# Tuning a minibinder against ThiS

The target is the thiamine biosynthesis protein ThiS from the TACK group: MHIKFKLYFASFLPMPAKRNVKVKVVFWDGRKEEIIVSARTRIMDILKKYNLNLEAVLCLLNSQLVTEDEEIVENSELKILSVVSGG

The starting binder has 94 residues: SPEEEMMRKTGEYYNLVVERFGLALRLKELVKAVKEGKGTEETYREIEEIKAIMEEFRKETEEFERAAKAAGSEQGLSIAKNGQKMLKMVDSLL

A model of the two together, with the target as the first chain:
């Protein structure tokens, strides 16, 4: 299976601190949550809010593999995958 | 230029990470089939093929991480971290 490459640069754009965005969070067990966060919230901040170990997860932002230091700049889907098998 | 070369290496490595992520997910499916008693000769053969590919990916990740460190590339190091996490996932499956 091959996933097409895209390099995500949106996290470098300045954004107003007062703007909010909606994020659909999909967990590895299929549970879904919808949250409201401020624009420029980093993925790592969301993971910490859920008390997730950053070293134990991989993140897909709008179906694209990204690093957790990426900023969310628009309404998005965040899929969180566990790197540890089990549970 | 050195900056252009590092950018090219980063793009190539990122593409590799994405390709290997697909294989890691496939490996998870195959291991699940074996645990459920549904493994075939083809299942075991494909597992061995993916293991070999992931061992080559481990070497490539180490090389890329060294290059990213030498260049001071924060972006490169973040991508290498995703590669390392994927390798941890594969190791936990086996």
């Amino acid at each position: 299976m091959h996933i097409k490459f895209k390099l995500y640069f949106a996290s470098f754009l300045p954004m107003p601190a007062k703007r909010n965005v909606k994020v659909k969070v999909v967990f590895w067990d299929g549970r879904k949550e919808e949250i409201i966060v401020s624009a420029r919230t980093r993925i790592m901040d969301i993971l910490k809010k859920y008390n997730l170990n950053l070293e134990a997860v991989l993140c897909l932002l709008n179906s694209q593999l990204v690093t957790e230091d990426e900023e969310i700049v628009e309404n998005s889907e965040l899929k969180i995958l566990s790197v540890v098998s089990g549970g | 230029s050195p900056e252009e070369e590092m950018m090219r290496k980063t793009g190539e490595y990122y593409n590799l990470v994405v390709e290997r992520f697909g294989l890691a997910l496939r490996l998870k499916e195959l291991v699940k089939a074996v645990k459920e008693g549904k493994g075939t000769e083809e299942t075991y053969r494909e597992i061995e093929e993916i293991k070999a590919i992931m061992e080559e990916f481990r070497k490539e990740t180490e090389e890329f991480e060294r290059a990213a460190k030498a260049a001071g590339s924060e972006q490169g190091l973040s991508i290498a971290k995703n590669g390392q996490k994927m390798l941890k996932m594969v190791d936990s499956l086996l």

The site on the target combines hydrophobic strand residues, including L58, L60 and L81, with loops bearing L65, V83 and the acidic E55, E68 and D69. The binder faces it with helices 1 and 3.

All structures here are models, and every binding effect is computed from them rather than measured. Each round makes one change to the template, meaning the best design so far.

## Round 1: S78->R

Problem: Binder S78, on helix 3, touches target T67 and hydrogen-bonds to D69. Is predicted binding gained or reduced with S78->R?

Solution: Gained, and this variant becomes the template. R78 lies against both target residues and forms a salt bridge with D69. The charge pairing probably outweighs a lost contact between binder F21 and target L58.

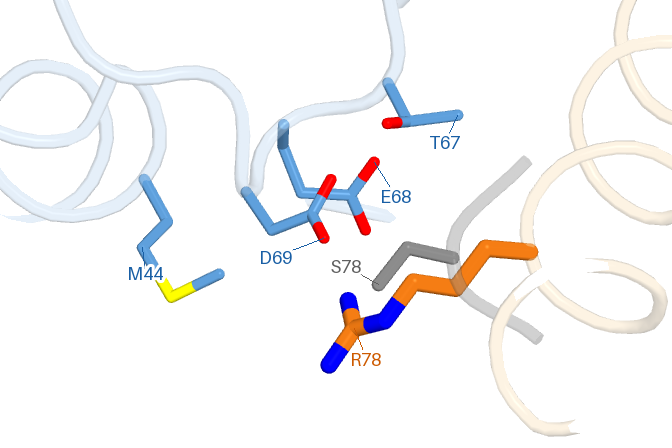
S78->R, with the old side chain gray, the new one orange, and target T67, E68 and D69 blue. In every panel, a dashed line is a polar contact in that particular model; some don't hold up in repeat predictions, and the text doesn't count them.

## Round 2: Y14->F

Problem: Binder Y14, on helix 1, touches target I3 and hydrogen-bonds to the L65 backbone. Y14->F: keep or toss?

Solution: Toss; predicted binding worsens greatly. The variant cannot be placed reliably on the target, perhaps because the missing hydroxyl helps anchor helix 1.

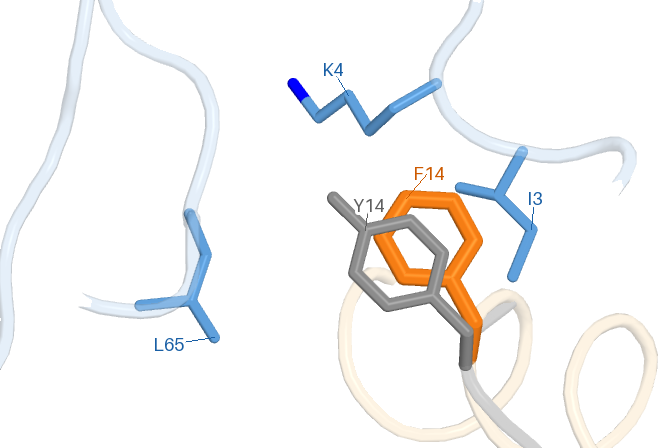
Y14->F, overlaid on the template's pose, with target I3, K4 and L65.

## Round 3: Q75->W

Problem: Binder Q75, on helix 3, has no consistent contact with the target. Does Q75->W impair binding?

Solution: Yes, predicted binding is impaired, so Q75 stays. Tryptophan finds no regular partner either, and the contacts do not explain the loss.

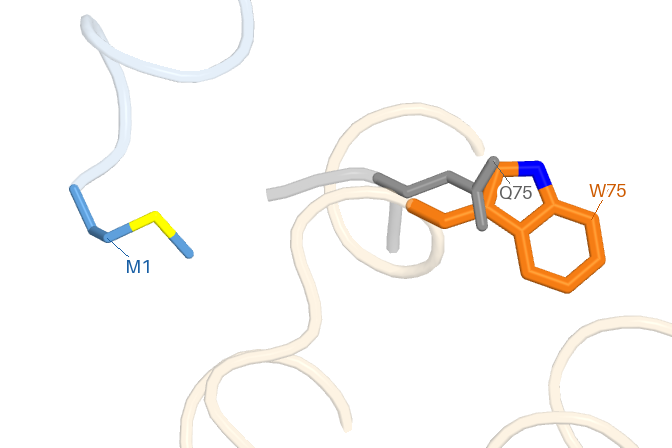
Q75->W with target M1.

## Round 4: M89->V

Problem: Binder M89, on helix 3, rests against target V83. Is M89->V a help, a hindrance, or neither?

Solution: A major hindrance to predicted binding, so M89 stays. No dependable binding arrangement emerges. Valine is shorter and less suited to helices, and either property could matter.

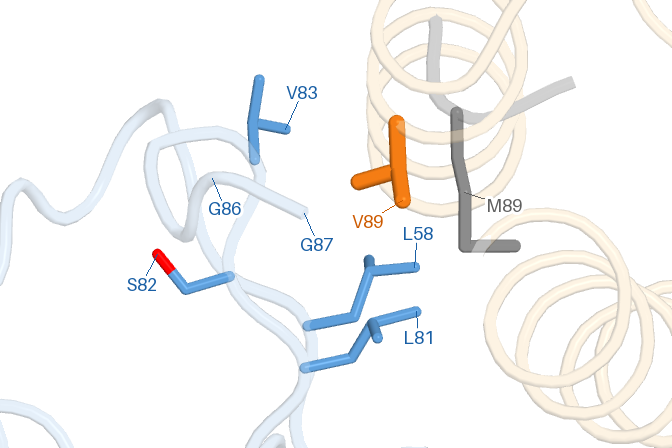
M89->V with target L58, L81 and V83.

## Round 5: F21->L

Problem: Binder F21, on helix 1, sits against target L60, L65 and L81. Which binds more tightly, the F21->L variant or the template?

Solution: The variant is predicted to, and it becomes the template. L21 only grazes target L60 and L81, while binder V17 now meets target L65. A smaller hydrophobic side chain may let the helix settle more comfortably.

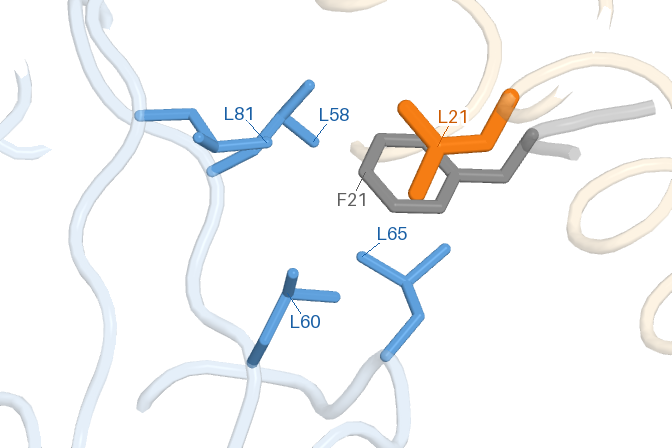
F21->L with target L58, L60, L65 and L81.

## Round 6: Y14->F

Problem: In the new template, binder Y14 still hydrogen-bonds to the backbone of target L65. How would you characterise the outcome of Y14->F here?

Solution: Impaired binding is predicted, so Y14 stays. F14 brushes target L65 but cannot make the hydrogen bond. Losses in both templates suggest that the hydroxyl matters.

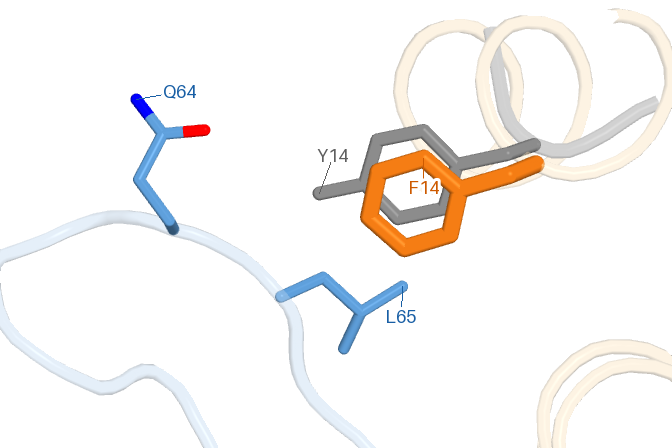
Y14->F with target Q64 and L65.

## Round 7: K88->Y

Problem: Binder K88, on helix 3, leans on target V83. Is binding gained or reduced with K88->Y?

Solution: Neither; the prediction is about the same, and K88 stays. Tyrosine reaches target V84 as well as V83, but the added contact apparently brings little net benefit.

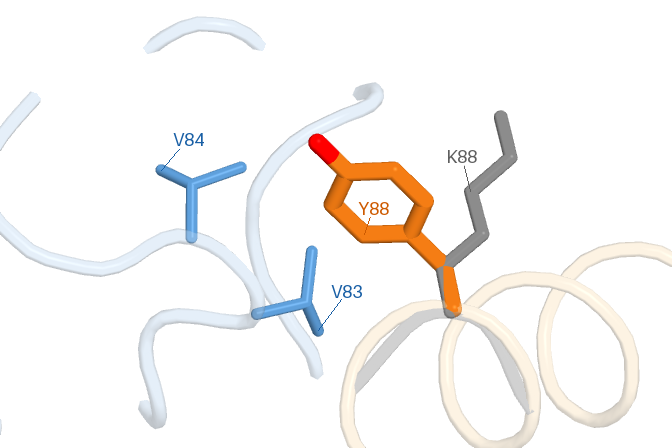
K88->Y with target V83 and V84, the template overlaid on the new pose.

## Round 8: L93->Q

Problem: Binder L93, at the end of helix 3, just grazes target G86. L93->Q: keep or toss?

Solution: Either, since predicted binding hardly moves; the template retains L93. Glutamine makes no lasting target contact, and there is probably little to lose here.

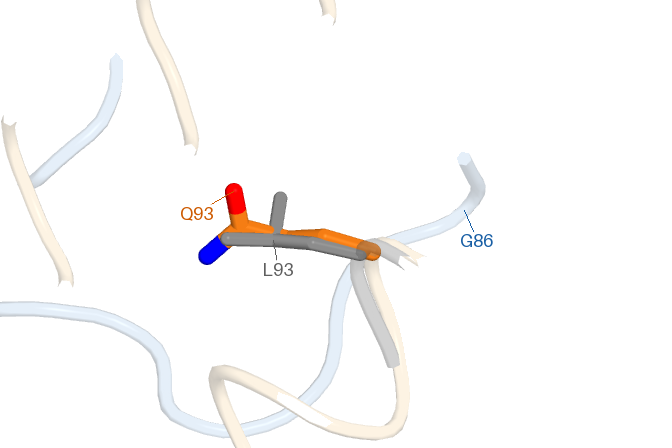
L93->Q with target G86.

## Round 9: K85->M

Problem: Binder K85, on helix 3, hydrogen-bonds to the target backbone at L54 and V57, forms a salt bridge with E68, and touches E55, L58 and V83. Does K85->M impair binding?

Solution: Yes, predicted binding falls sharply, so K85 stays. Methionine contacts target E55, A56, V57, L58 and V83, and binder K81 picks up a salt bridge with target E68. These apparently cannot replace the bonds made by the charged tip of K85.

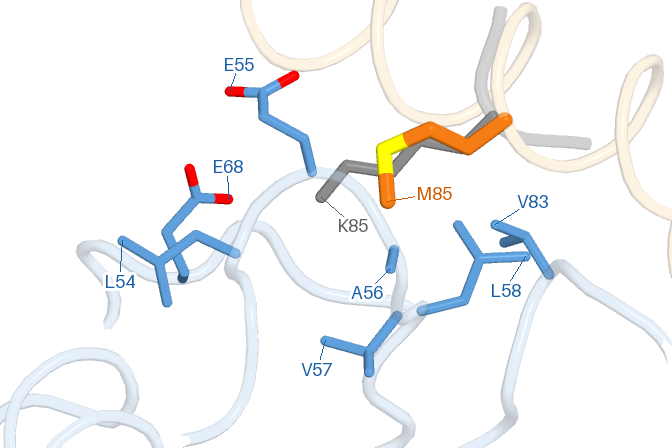
K85->M with target L54, E55, V57, L58 and E68.

## Round 10: N82->R

Problem: Binder N82, on helix 3, touches target L58 and hydrogen-bonds to the V66 backbone. What is your verdict on N82->R: a help, a hindrance, or neither?

Solution: A severe hindrance in the prediction, so N82 stays. The variant has no convincing placement on the target. Arginine may be too long, or its charge unwelcome beside the target's leucines.

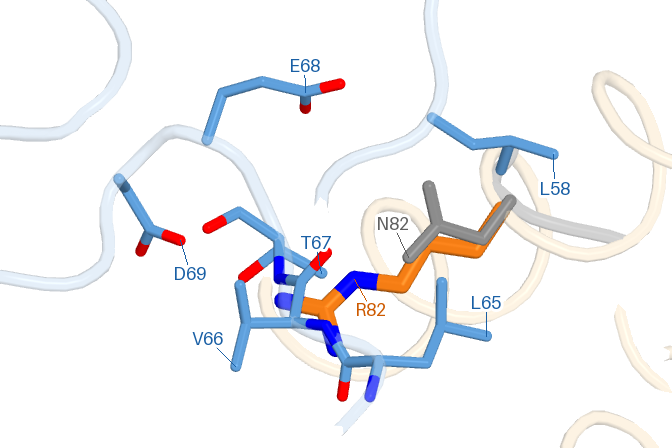
N82->R, overlaid on the template's pose, with target L58, L65, V66 and T67.

## Round 11: K28->R

Problem: Binder K28, on helix 1, has a glancing contact with target G87. Which binds more tightly, the K28->R variant or the template?

Solution: Neither; they look equivalent in the models, and K28 stays. Arginine holds no consistent target contact, which suggests a peripheral position.

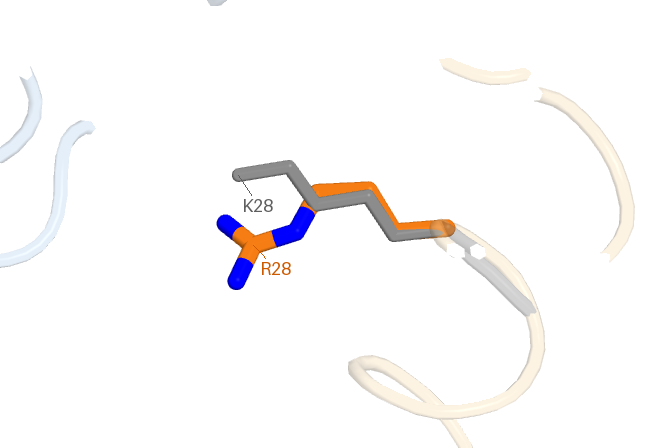
K28->R, the template overlaid on the new pose, with no target residue near enough to draw.

## Round 12: K85->F

Problem: Binder K85 bonds to target E68 and the L54 and V57 backbone, while lying against E55, L58 and V83. How would you characterise the outcome of K85->F?

Solution: Greatly impaired binding is predicted, so K85 stays. The models leave the binder's position uncertain. Like methionine, phenylalanine offers neither a positive charge nor a side-chain hydrogen-bond donor, a likely cause of both losses.

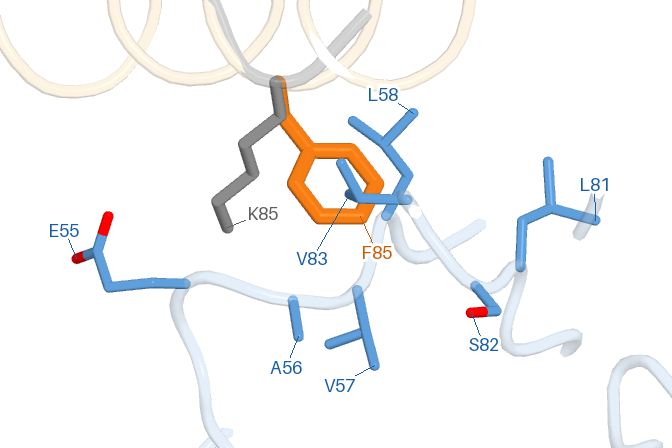
K85->F, overlaid on the template's pose, with target E55, V57, L58 and V83.

## Round 13: L21->H

Problem: Binder L21, on helix 1, lightly contacts target L60 and L81. Is predicted binding gained or reduced with L21->H?

Solution: Reduced, by a wide margin, so L21 stays. No trustworthy bound arrangement appears. Polar histidine probably suits this hydrophobic patch less well than either leucine or phenylalanine.

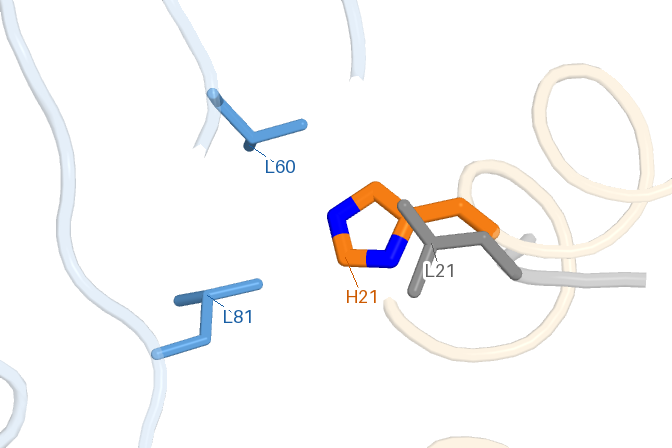
L21->H with target L60 and L81.

## Round 14: N82->L

Problem: Binder N82 still touches target L58 and hydrogen-bonds to the V66 backbone. N82->L: keep or toss?

Solution: Keep; predicted binding improves, making this the template. L82 nestles against target L65, V66 and T67. Binder S92 gains a hydrogen bond to the backbone of target V83, while binder V17 loses contact with target L65. Leucine, uncharged and shorter than arginine, seems to fit well enough to repay the loss of asparagine's hydrogen bond.

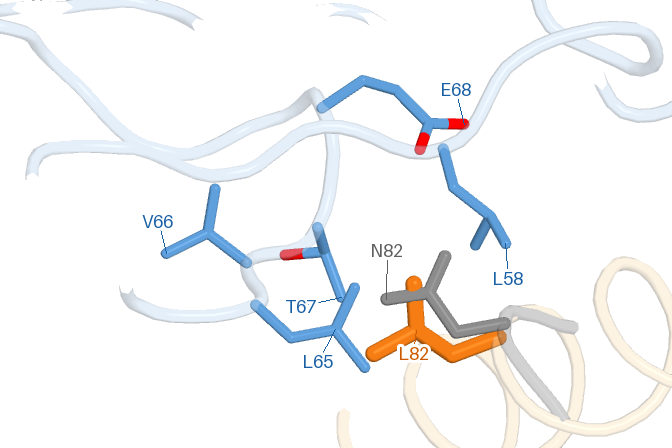
N82->L with target L58, L65, V66 and T67.

## Round 15: M89->V

Problem: With L82 in the template, binder M89 still rests against target V83. Does M89->V impair binding here?

Solution: Yes, predicted binding is severely impaired, so M89 stays. Valine also touches target V83, but the binder shifts position. Methionine's reach may allow that contact without disturbing the rest of the interface.

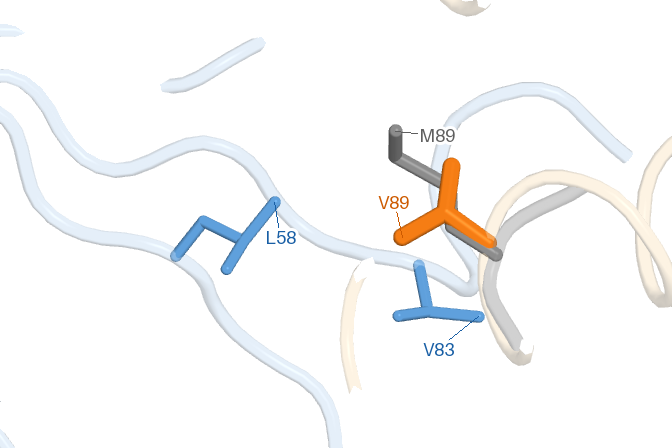
M89->V with target L58 and V83, the template overlaid on the new pose.

## Round 16: G11->K

Problem: Binder G11, on helix 1, has no regular target partner. Is G11->K a help, a hindrance, or neither?

Solution: Neither, really, as predicted binding is similar; G11 stays. K11 likewise lacks a regular partner. Binder K28 and M89 gain contacts with target G87, including a hydrogen bond from K28 to its backbone, but contacts at this chain end seem to add little.

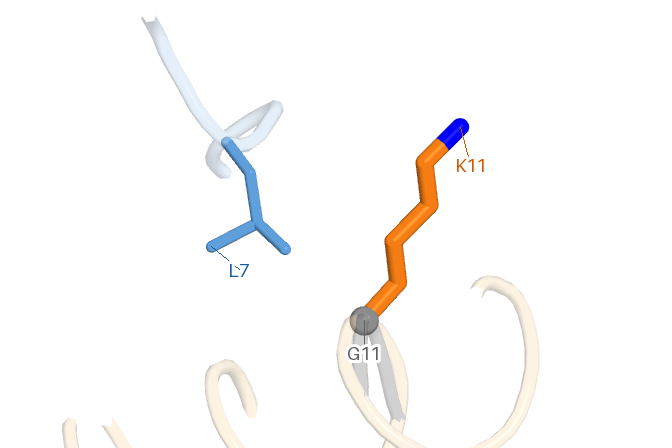
G11->K with target L7, the template overlaid on the new pose.

## The resulting design

The best design carries F21->L/S78->R/N82->L and is predicted to bind far better than the start, with a confidently modelled interface.

Its sequence is: SPEEEMMRKTGEYYNLVVERLGLALRLKELVKAVKEGKGTEETYREIEEIKAIMEEFRKETEEFERAAKAAGSEQGLRIAKLGQKMLKMVDSLL

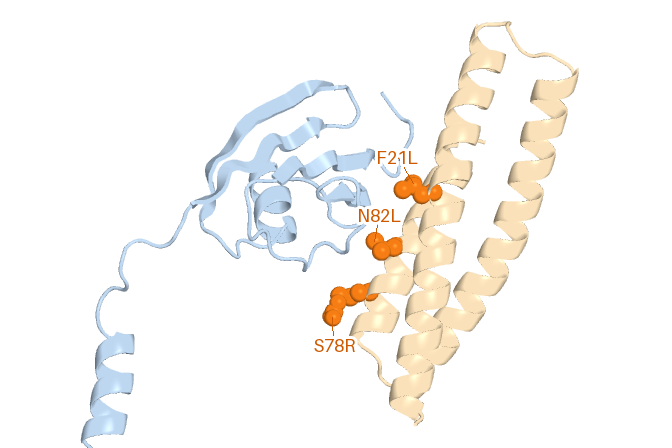
The whole final complex, with the target pale blue, the binder pale orange and the side chains that differ from the start as orange spheres.

## What this target wants from a binder

The predictions favor an interface carried mainly by binder helix 3. Its positive charges meet the target's acidic loops: R78 pairs with target D69, K81 with target E55, and K85 with target E68. K85 also donates hydrogen bonds to the target backbone. On the same helix, the models favor hydrophobic leucine at 82, against target L65 to T67, and long, flexible methionine at 89, against target V83. Binder K88 and S92 also contact that valine, although S92, like K81, is never varied.

On binder helix 1, the predictions favor tyrosine at 14, for its bond to the backbone of target L65, and a moderately sized hydrophobic side chain, leucine, at 21.

They argue against removing the hydroxyl at binder position 14, replacing K85 with a nonpolar residue, or introducing histidine at 21, tryptophan at 75, arginine at 82 or valine at 89.